# A helical minibinder against a bacterial DUF4286 protein

At the centre of the site on this bacterial DUF4286 domain-containing protein is a glutamine, which the starting 91-residue minibinder surrounds with two helices and a loop.

Target: MSFRTGSPRLSTVSLGNGRRDTGGRTALRAPPTPVRRRPDMATVLFVVKATISKDQEAAFNRWYNEEHCPQLLQYKGAVSARRYRAILGEDKYQYMALYEFQDEPTFRRFLESTQLKDLKTEYDAKFGASERARAAYVQVWP

Starting binder: MAINLNKKELFDAIYYYFIALYLLVKDDKLKKMLREMKDGGEYEKLTKKELRKFRKFFKKALKKAKKGDYSDEAIEDAKEIIEAIKEYLKR

The predicted pose of the binder on its target:
């Protein structure tokens, strides 16, 4: 039984390097070896940093983890999503989302997509006071 | 092989994939019901009638995903959850 290519479990959504994990499920699946097909293509990391007020932080993290990231990952060529909390340095943004896309043409199509527009609309409707800084980087090594 | 999930496993899968594919169909009534069941730990209250509504949602989502920029994995996941609901309803 598999709910993913080579991954037998709906509840163990495994990202190409862990990005589709929806939390706490058995590892019935083993993804293919991590870079089995990848070294041939430079990927793109799309970086979104965010502020959030203390009173909204718990709801923001739940929504981001349960809705926003999983929804972005459904886009063709979106490879992974991870979120990080700031722990060092002087950065006004407390959280960072890292989205990996398979290549630059795919990322540029995503930038023009209705899917990104819908994602931004949901974000603005729920957490409009959250400031965001966006940047993207093409892989230069390996 | 038939996808053979118990009710808790099926609910968890429906919850994840409904939210992941929500923007394709945006059924607010189903979303509210699903959220309330999740927050209350009340997956046992999921009825066969409601399962048929979720299957209908996923069939709509699948149709739209095939026309859009959704991944092959998203399309396959939608197919699998539709089949999992179908198998559960046979019991």
């Amino acid at each position: 039984m598999s709910f993913r290519t080579g991954s037998p479990r709906l509840s163990t959504v495994s990202l190409g390097n862990g990005r589709r994990d929806t939390g706490g499920r058995t590892a019935l699946r083993a993804p293919p070896t991590p870079v089995r097909r990848r070294p041939d293509m430079a990927t793109v990391l799309f970086v979104v940093k965010a502020t959030i007020s203390k009173d909204q932080e718990a709801a923001f993290n739940r929504w981001y983890n349960e809705e926003h990231c999983p929804q972005l990952l459904q886009y063709k060529g979106a490879v992974s999503a991870r979120r990080y909390r700031a722990i060092l340095g002087e950065d006004k943004y407390q959280y960072m989302a890292l989205y990996e896309f398979q290549d630059e043409p795919t990322f540029r199509r995503f930038l023009e997509s209705t899917q990104l527009k819908d994602l931004k609309t949901e974000y603005d409707a729920k957490f409009g006071a959250s400031e965001r800084a966006r940047a993207a980087y093409v892989q230069v090594w390996p | 092989m038939a996808i053979n999930l118990n009710k808790k496993e099926l609910f968890d899968a429906i919850y994840y994939y409904f939210i992941a594919l929500y923007l394709l169909v945006k059924d607010d009534k189903l979303k509210k019901m699903l959220r309330e069941m999740k927050d209350g730990g009340e997956y046992e209250k999921l009825t066969k009638k409601e399962l048929r509504k979720f299957r209908k949602f996923f069939k709509k989502a699948l149709k739209k995903a095939k026309k859009g920029d959704y991944s092959d994995e998203a399309i396959e996941d939608a197919k699998e959850i539709i089949e999992a609901i179908k198998e559960y309803l046979k019991r």

That glutamine, target Q74, touches binder A20, Y70 and A74 and shares a backbone hydrogen bond with binder S71. Nearby, the binder's first two helices face the target's acidic E66 and E67. All structures here are predicted, and each effect reflects a computed assessment of the interface rather than a measurement. Substitutions are always in the binder.

## Helices 1 and 2 and their surroundings

The first variant, Y17L/K31Y, scores above the starting design. In helix 1, Y17 lay against target L10, whereas the leucine has no steady partner. In helix 2, K31 formed a salt bridge with target E67 but sat near target K126. The tyrosine rests against E67 and hydrogen-bonds to it, and the pose shifts. Relief of charge repulsion may help, though neither substitution is tested alone. Both carry forward.

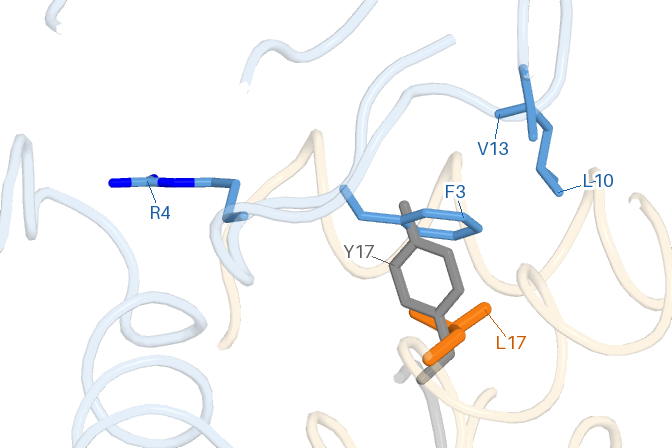
Y17L, with the old side chain in gray, the new one in orange, and target F3, R4, L10 and V13 in blue. The close-ups each come from a single predicted structure, whose polar contacts are dashed; the discussion ignores those that don't recur across predictions.

E44K leaves the prediction essentially unchanged. Neither side chain at this loop position engages the target, so the charge reversal probably goes unfelt, and E44 stays.

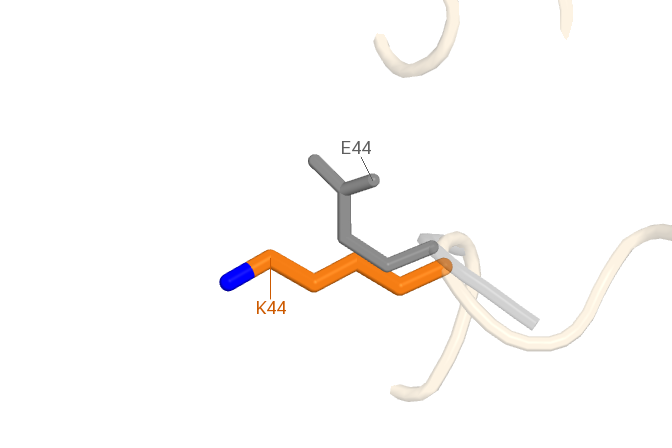
E44K, with no target residue close enough to draw.

Y16R/D28N/E50D is predicted to stabilize the complex and becomes the running best. In helix 1, the arginine keeps the tyrosine's contact with target S7 and also reaches target P8. Binder positions 28 and 50 have no steady contacts before or after, making R16 the likeliest contributor, although it is not isolated.

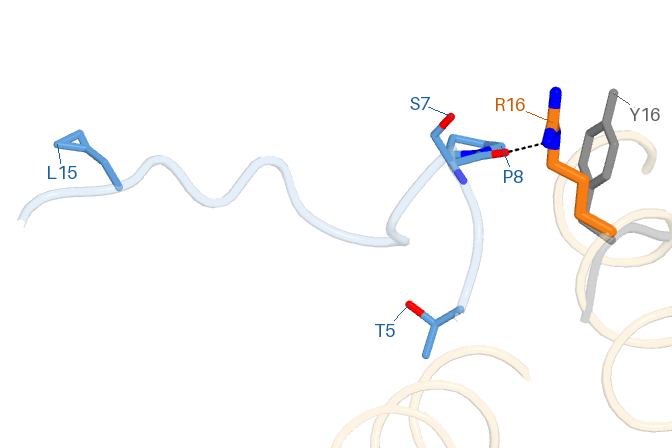
Y16R beside target T5, S7, P8 and L15.

For R35D/A74T/I81M, the predicted effect is strongly negative. R35 had paired with target E66, while in helix 4, A74 touched target Q74 and I81 touched target L10. The variant cannot be placed reliably, so its contacts are unknown. An aspartate facing glutamates could be repelled, and a branched threonine could crowd Q74, but both explanations are conjecture.

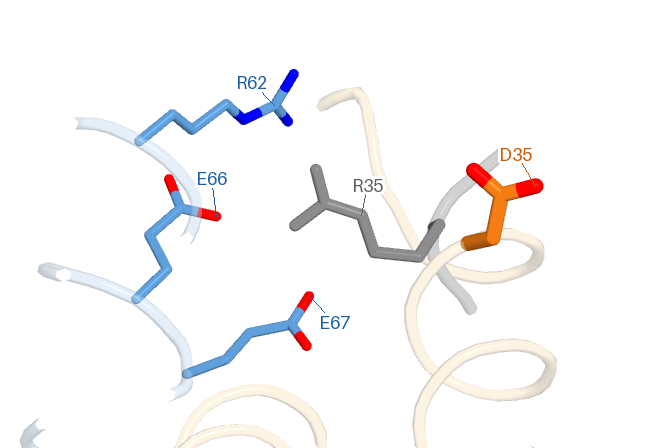
R35D laid onto the earlier design's pose, with target R62, E66 and E67.

A13V scores about level with the running best and is not kept. The helix 1 alanine only grazed target L10, and the valine finds no lasting contact. Binder I81 also loses L10, at no evident cost.

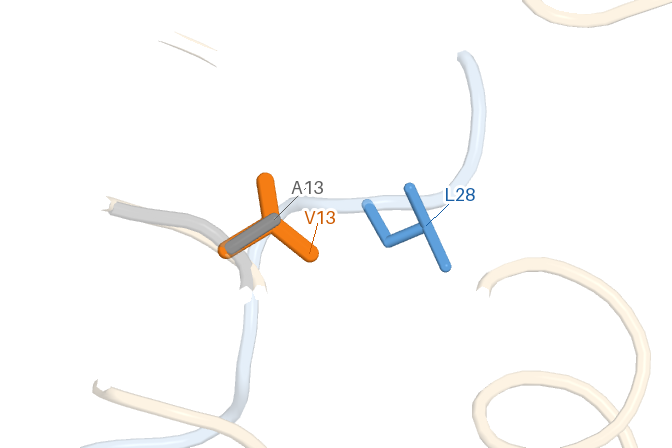
A13V near target L28, with the old binder laid onto the new pose.

## Around target Q71 and Q74

L23Y/S71Y/E80V is predicted to bind much worse. In helix 1, L23 nestled among target Q71, D118, L119 and E122; tyrosine gains a hydrogen bond to E122 but loses L119. In the loop, Y71 still hydrogen-bonds to target R4 but gives up the backbone bond to target Q74. In helix 4, V80 loses the glutamate's contact with target L10. The binder shifts, and any of these losses could contribute.

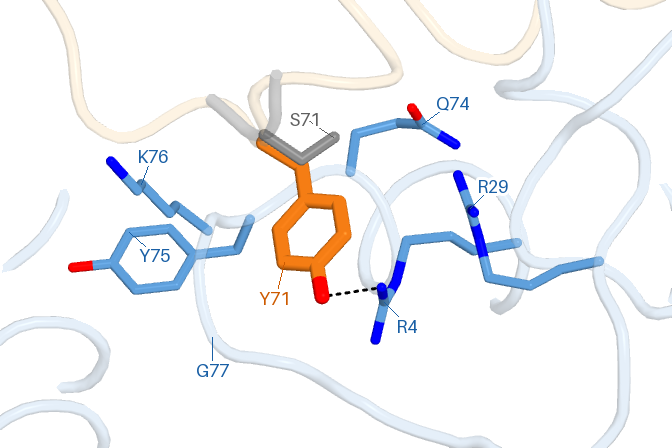
S71Y with target R4, R29, Q74, Y75, K76 and G77, the old binder laid onto the new pose.

D69Q/S71L/D77W scores far below the running best. The binder loop keeps its backbone bonds but loses the hydrogen bonds from D69 to target Y75 and from S71 to target R4. In helix 4, D77's salt bridge with target R9 gives way to tryptophan contacts with target F3, L10, L28 and R29 in an altered pose. The added nonpolar surface apparently fails to replace the polar pairings.

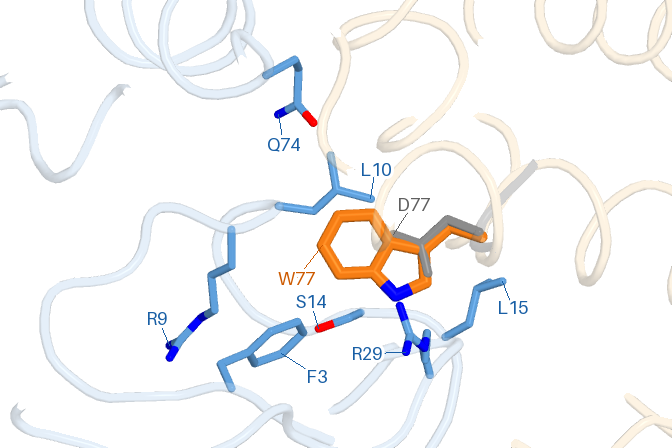
D77W with target F3, R9, L10, S14, L15, R29 and Q74, the old binder laid onto the new pose.

R16A/I19F/L30H is predicted to destabilize the complex severely. Alanine retains only glancing contacts where R16 lay along target S7 and P8. F19 still touches target E67 and adds P70, but loses the backbone hydrogen bond that I19 made with target Q71. Binder position 30 stays out of contact. The pose moves and binder K26 loses its salt bridge with target D118, perhaps because the changes in bulk reseat helix 1.

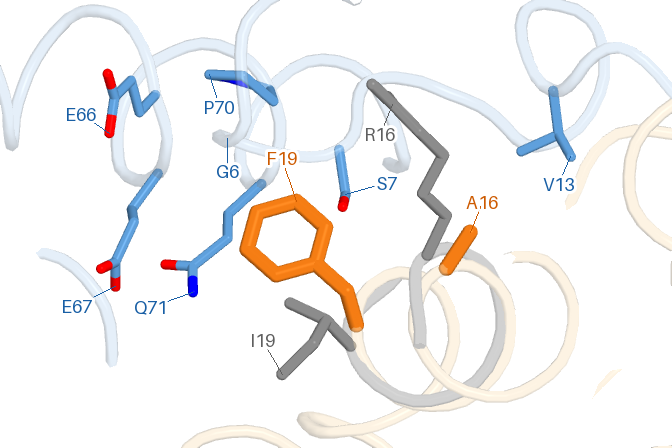
I19F and R16A with target G6, S7, V13, E66, E67, P70 and Q71, the old binder laid onto the new pose.

I19L has a positive predicted effect and carries forward. Leucine preserves the contact with target E67 and the backbone bond with target Q71, and also reaches target E66. Binder Y15 now leans on E66 too and hydrogen-bonds to target R62. Leucine is the same size as isoleucine but branches farther from the backbone, which may fit the glutamates' carbon stems better.

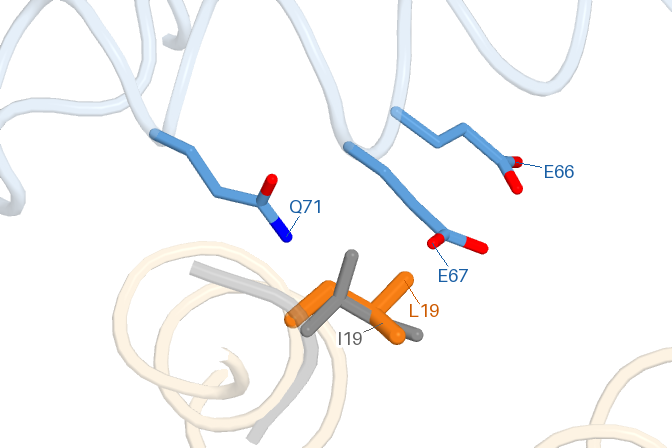
I19L against target E66, E67 and Q71.

I3Q/A20G/L23M scores below the new running best. Binder position 3 loses a faint contact with target M1. A20 sat against target P70 and Q74, whereas glycine only brushes Q71 and Q74, and M23 misses target L119 as the pose shifts. Looser packing along helix 1 is a plausible cause, and glycine also tends to weaken helices.

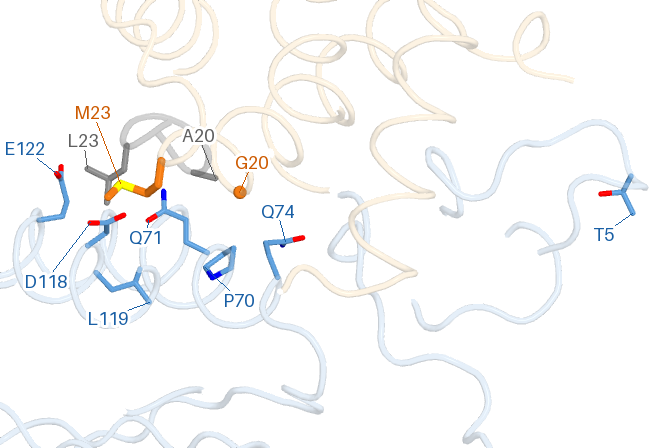
L23M and A20G with target T5, P70, Q71, Q74, D118, L119 and E122.

With L21G/Y70W, the design is predicted to bind worse. Glycine removes L21's light touch on target Q74, and the loop tryptophan keeps Q74 but loses the tyrosine's contact with target Q115. The binder moves, shedding contacts with target F3, R4 and L10. Either the larger ring or a more flexible helix 1 could be responsible.

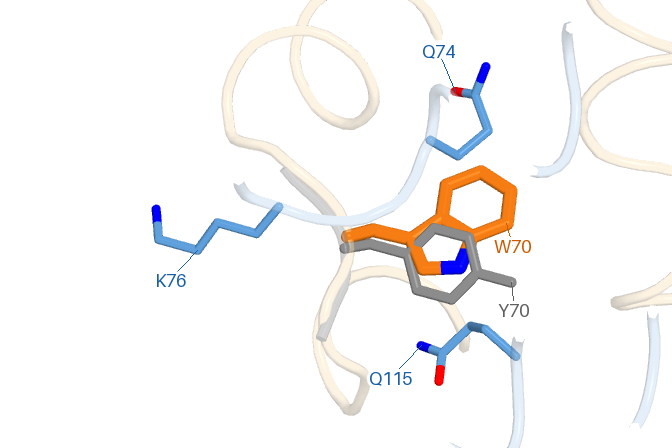
Y70W beside target Q74, K76 and Q115.

## Outside the contact surface

N6T/N28D makes no appreciable difference to the prediction and is dropped. Neither the loop position nor the helix 2 position holds a target contact before or after, although binder A13 slips away from target L10.

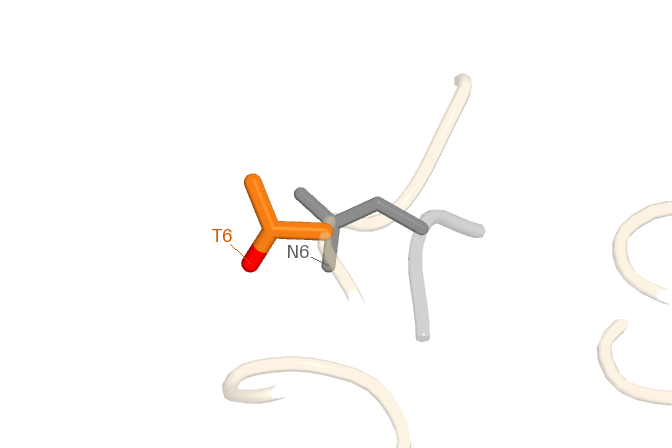
N6T, with no target residue near enough to show.

M37K/A78T is predicted to bind better and becomes the running best. Neither position, in helices 2 and 4 respectively, steadily touches the target in either form. Binder I81 gains a contact with target F3, so the effect may be indirect, but the contacts do not establish a cause.

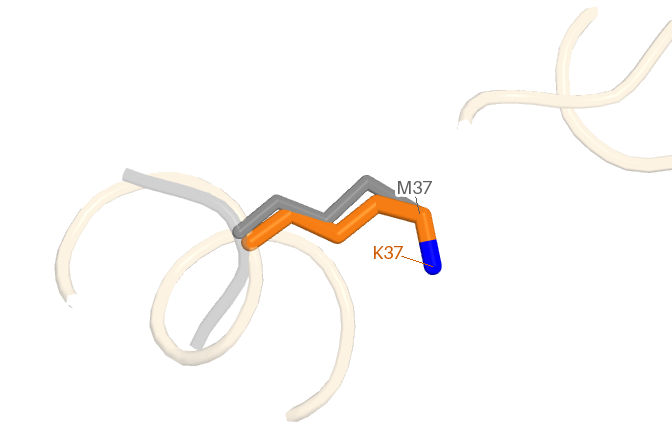
M37K, with no target residue within drawing range.

## The target's N-terminus and helical face

D77Y has a large negative predicted effect. The aspartate lay against target F3 and hydrogen-bonded to the backbone of target R4. In a shifted pose, tyrosine meets target P31 and P32 instead, binder A13 and I81 lose F3, and binder E73 loses R4. Together with the earlier tryptophan variant, this suggests that a short polar side chain holds the target's N-terminal segment better than a large ring does.

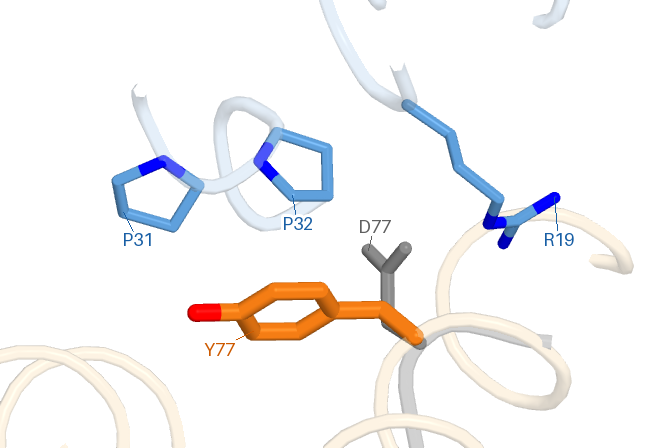
D77Y with target R19, P31 and P32, the old binder laid onto the new pose.

S71D is predicted to destabilize the complex. Aspartate keeps the backbone bond with target Q74, but as the pose moves it trades serine's hydrogen bond to target R4 for contact with target K76 and a bond to the backbone of target G77. A small, neutral hydroxyl seems to suit this spot, consistent with the variants that carried tyrosine or leucine here.

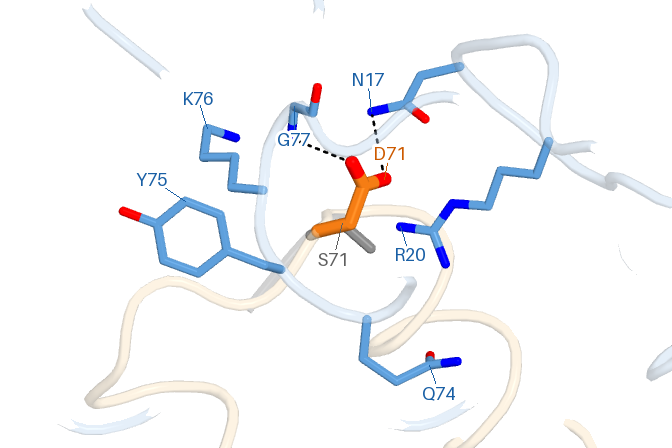
S71D with target N17, R20, Q74, Y75, K76 and G77, the old binder laid onto the new pose.

L23Y on its own scores far below the running best. Again the tyrosine hydrogen-bonds to target E122 and loses target L119. The binder shifts, breaking contacts with target F3 and R4. This substitution could therefore account for much of the drop with L23Y/S71Y/E80V. Since methionine also missed L119, leucine's compact, branched shape probably matters.

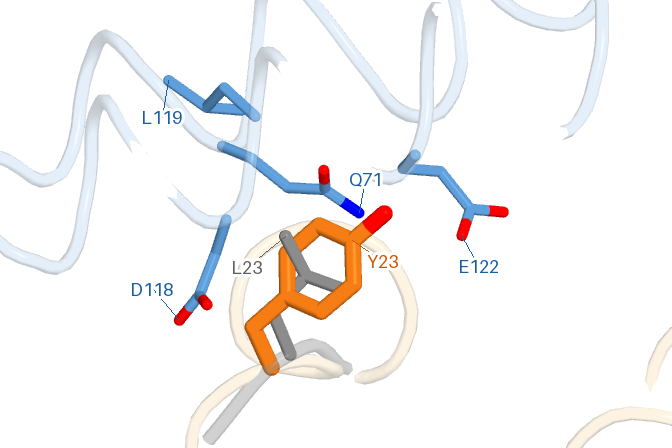
L23Y among target Q71, D118, L119 and E122.

## The interface as a whole

The best design carries Y16R/Y17L/I19L/D28N/K31Y/M37K/E50D/A78T. It scores far above the start, and its interface is predicted with confidence.

Final binder: MAINLNKKELFDAIYRLFLALYLLVKDNKLYKMLREKKDGGEYEKLTKKDLRKFRKFFKKALKKAKKGDYSDEAIEDTKEIIEAIKEYLKR

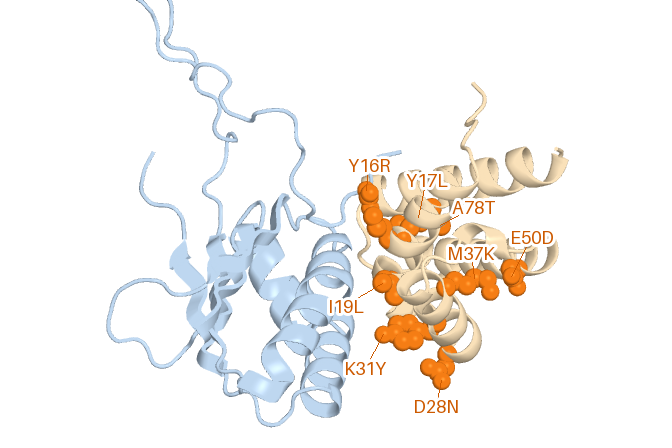
The final complex, with the target in pale blue, the binder in pale orange, and side chains that differ from the start as orange spheres.

The predictions favor compact nonpolar side chains on binder helix 1: leucine at 19 against target E66 and E67, alanine at 20 against target P70 and Q74, and leucine at 23 reaching target L119. Around the acidic pair, they favor binder Y15 and Y31, which combine packing with hydrogen bonds, alongside salt bridges from binder R35 to target E67 and binder D39 to target R62. Of these, only positions 19 and 23 are tested singly.

The favored binder loop, D69 through S71, makes backbone bonds with target K76 and Q74, and its serine also reaches target R4. Aspartate at binder 77 holds the R4 backbone, while binder A13, L17 and I81 gather around target F3.

The predictions argue most clearly against tyrosine at binder 23 or 77 and aspartate at 71. Combined variants add weaker cautions against glycine in helix 1, acid at 35, and larger rings at 19 or 70. In these models, a new contact seldom pays when it displaces the existing ones.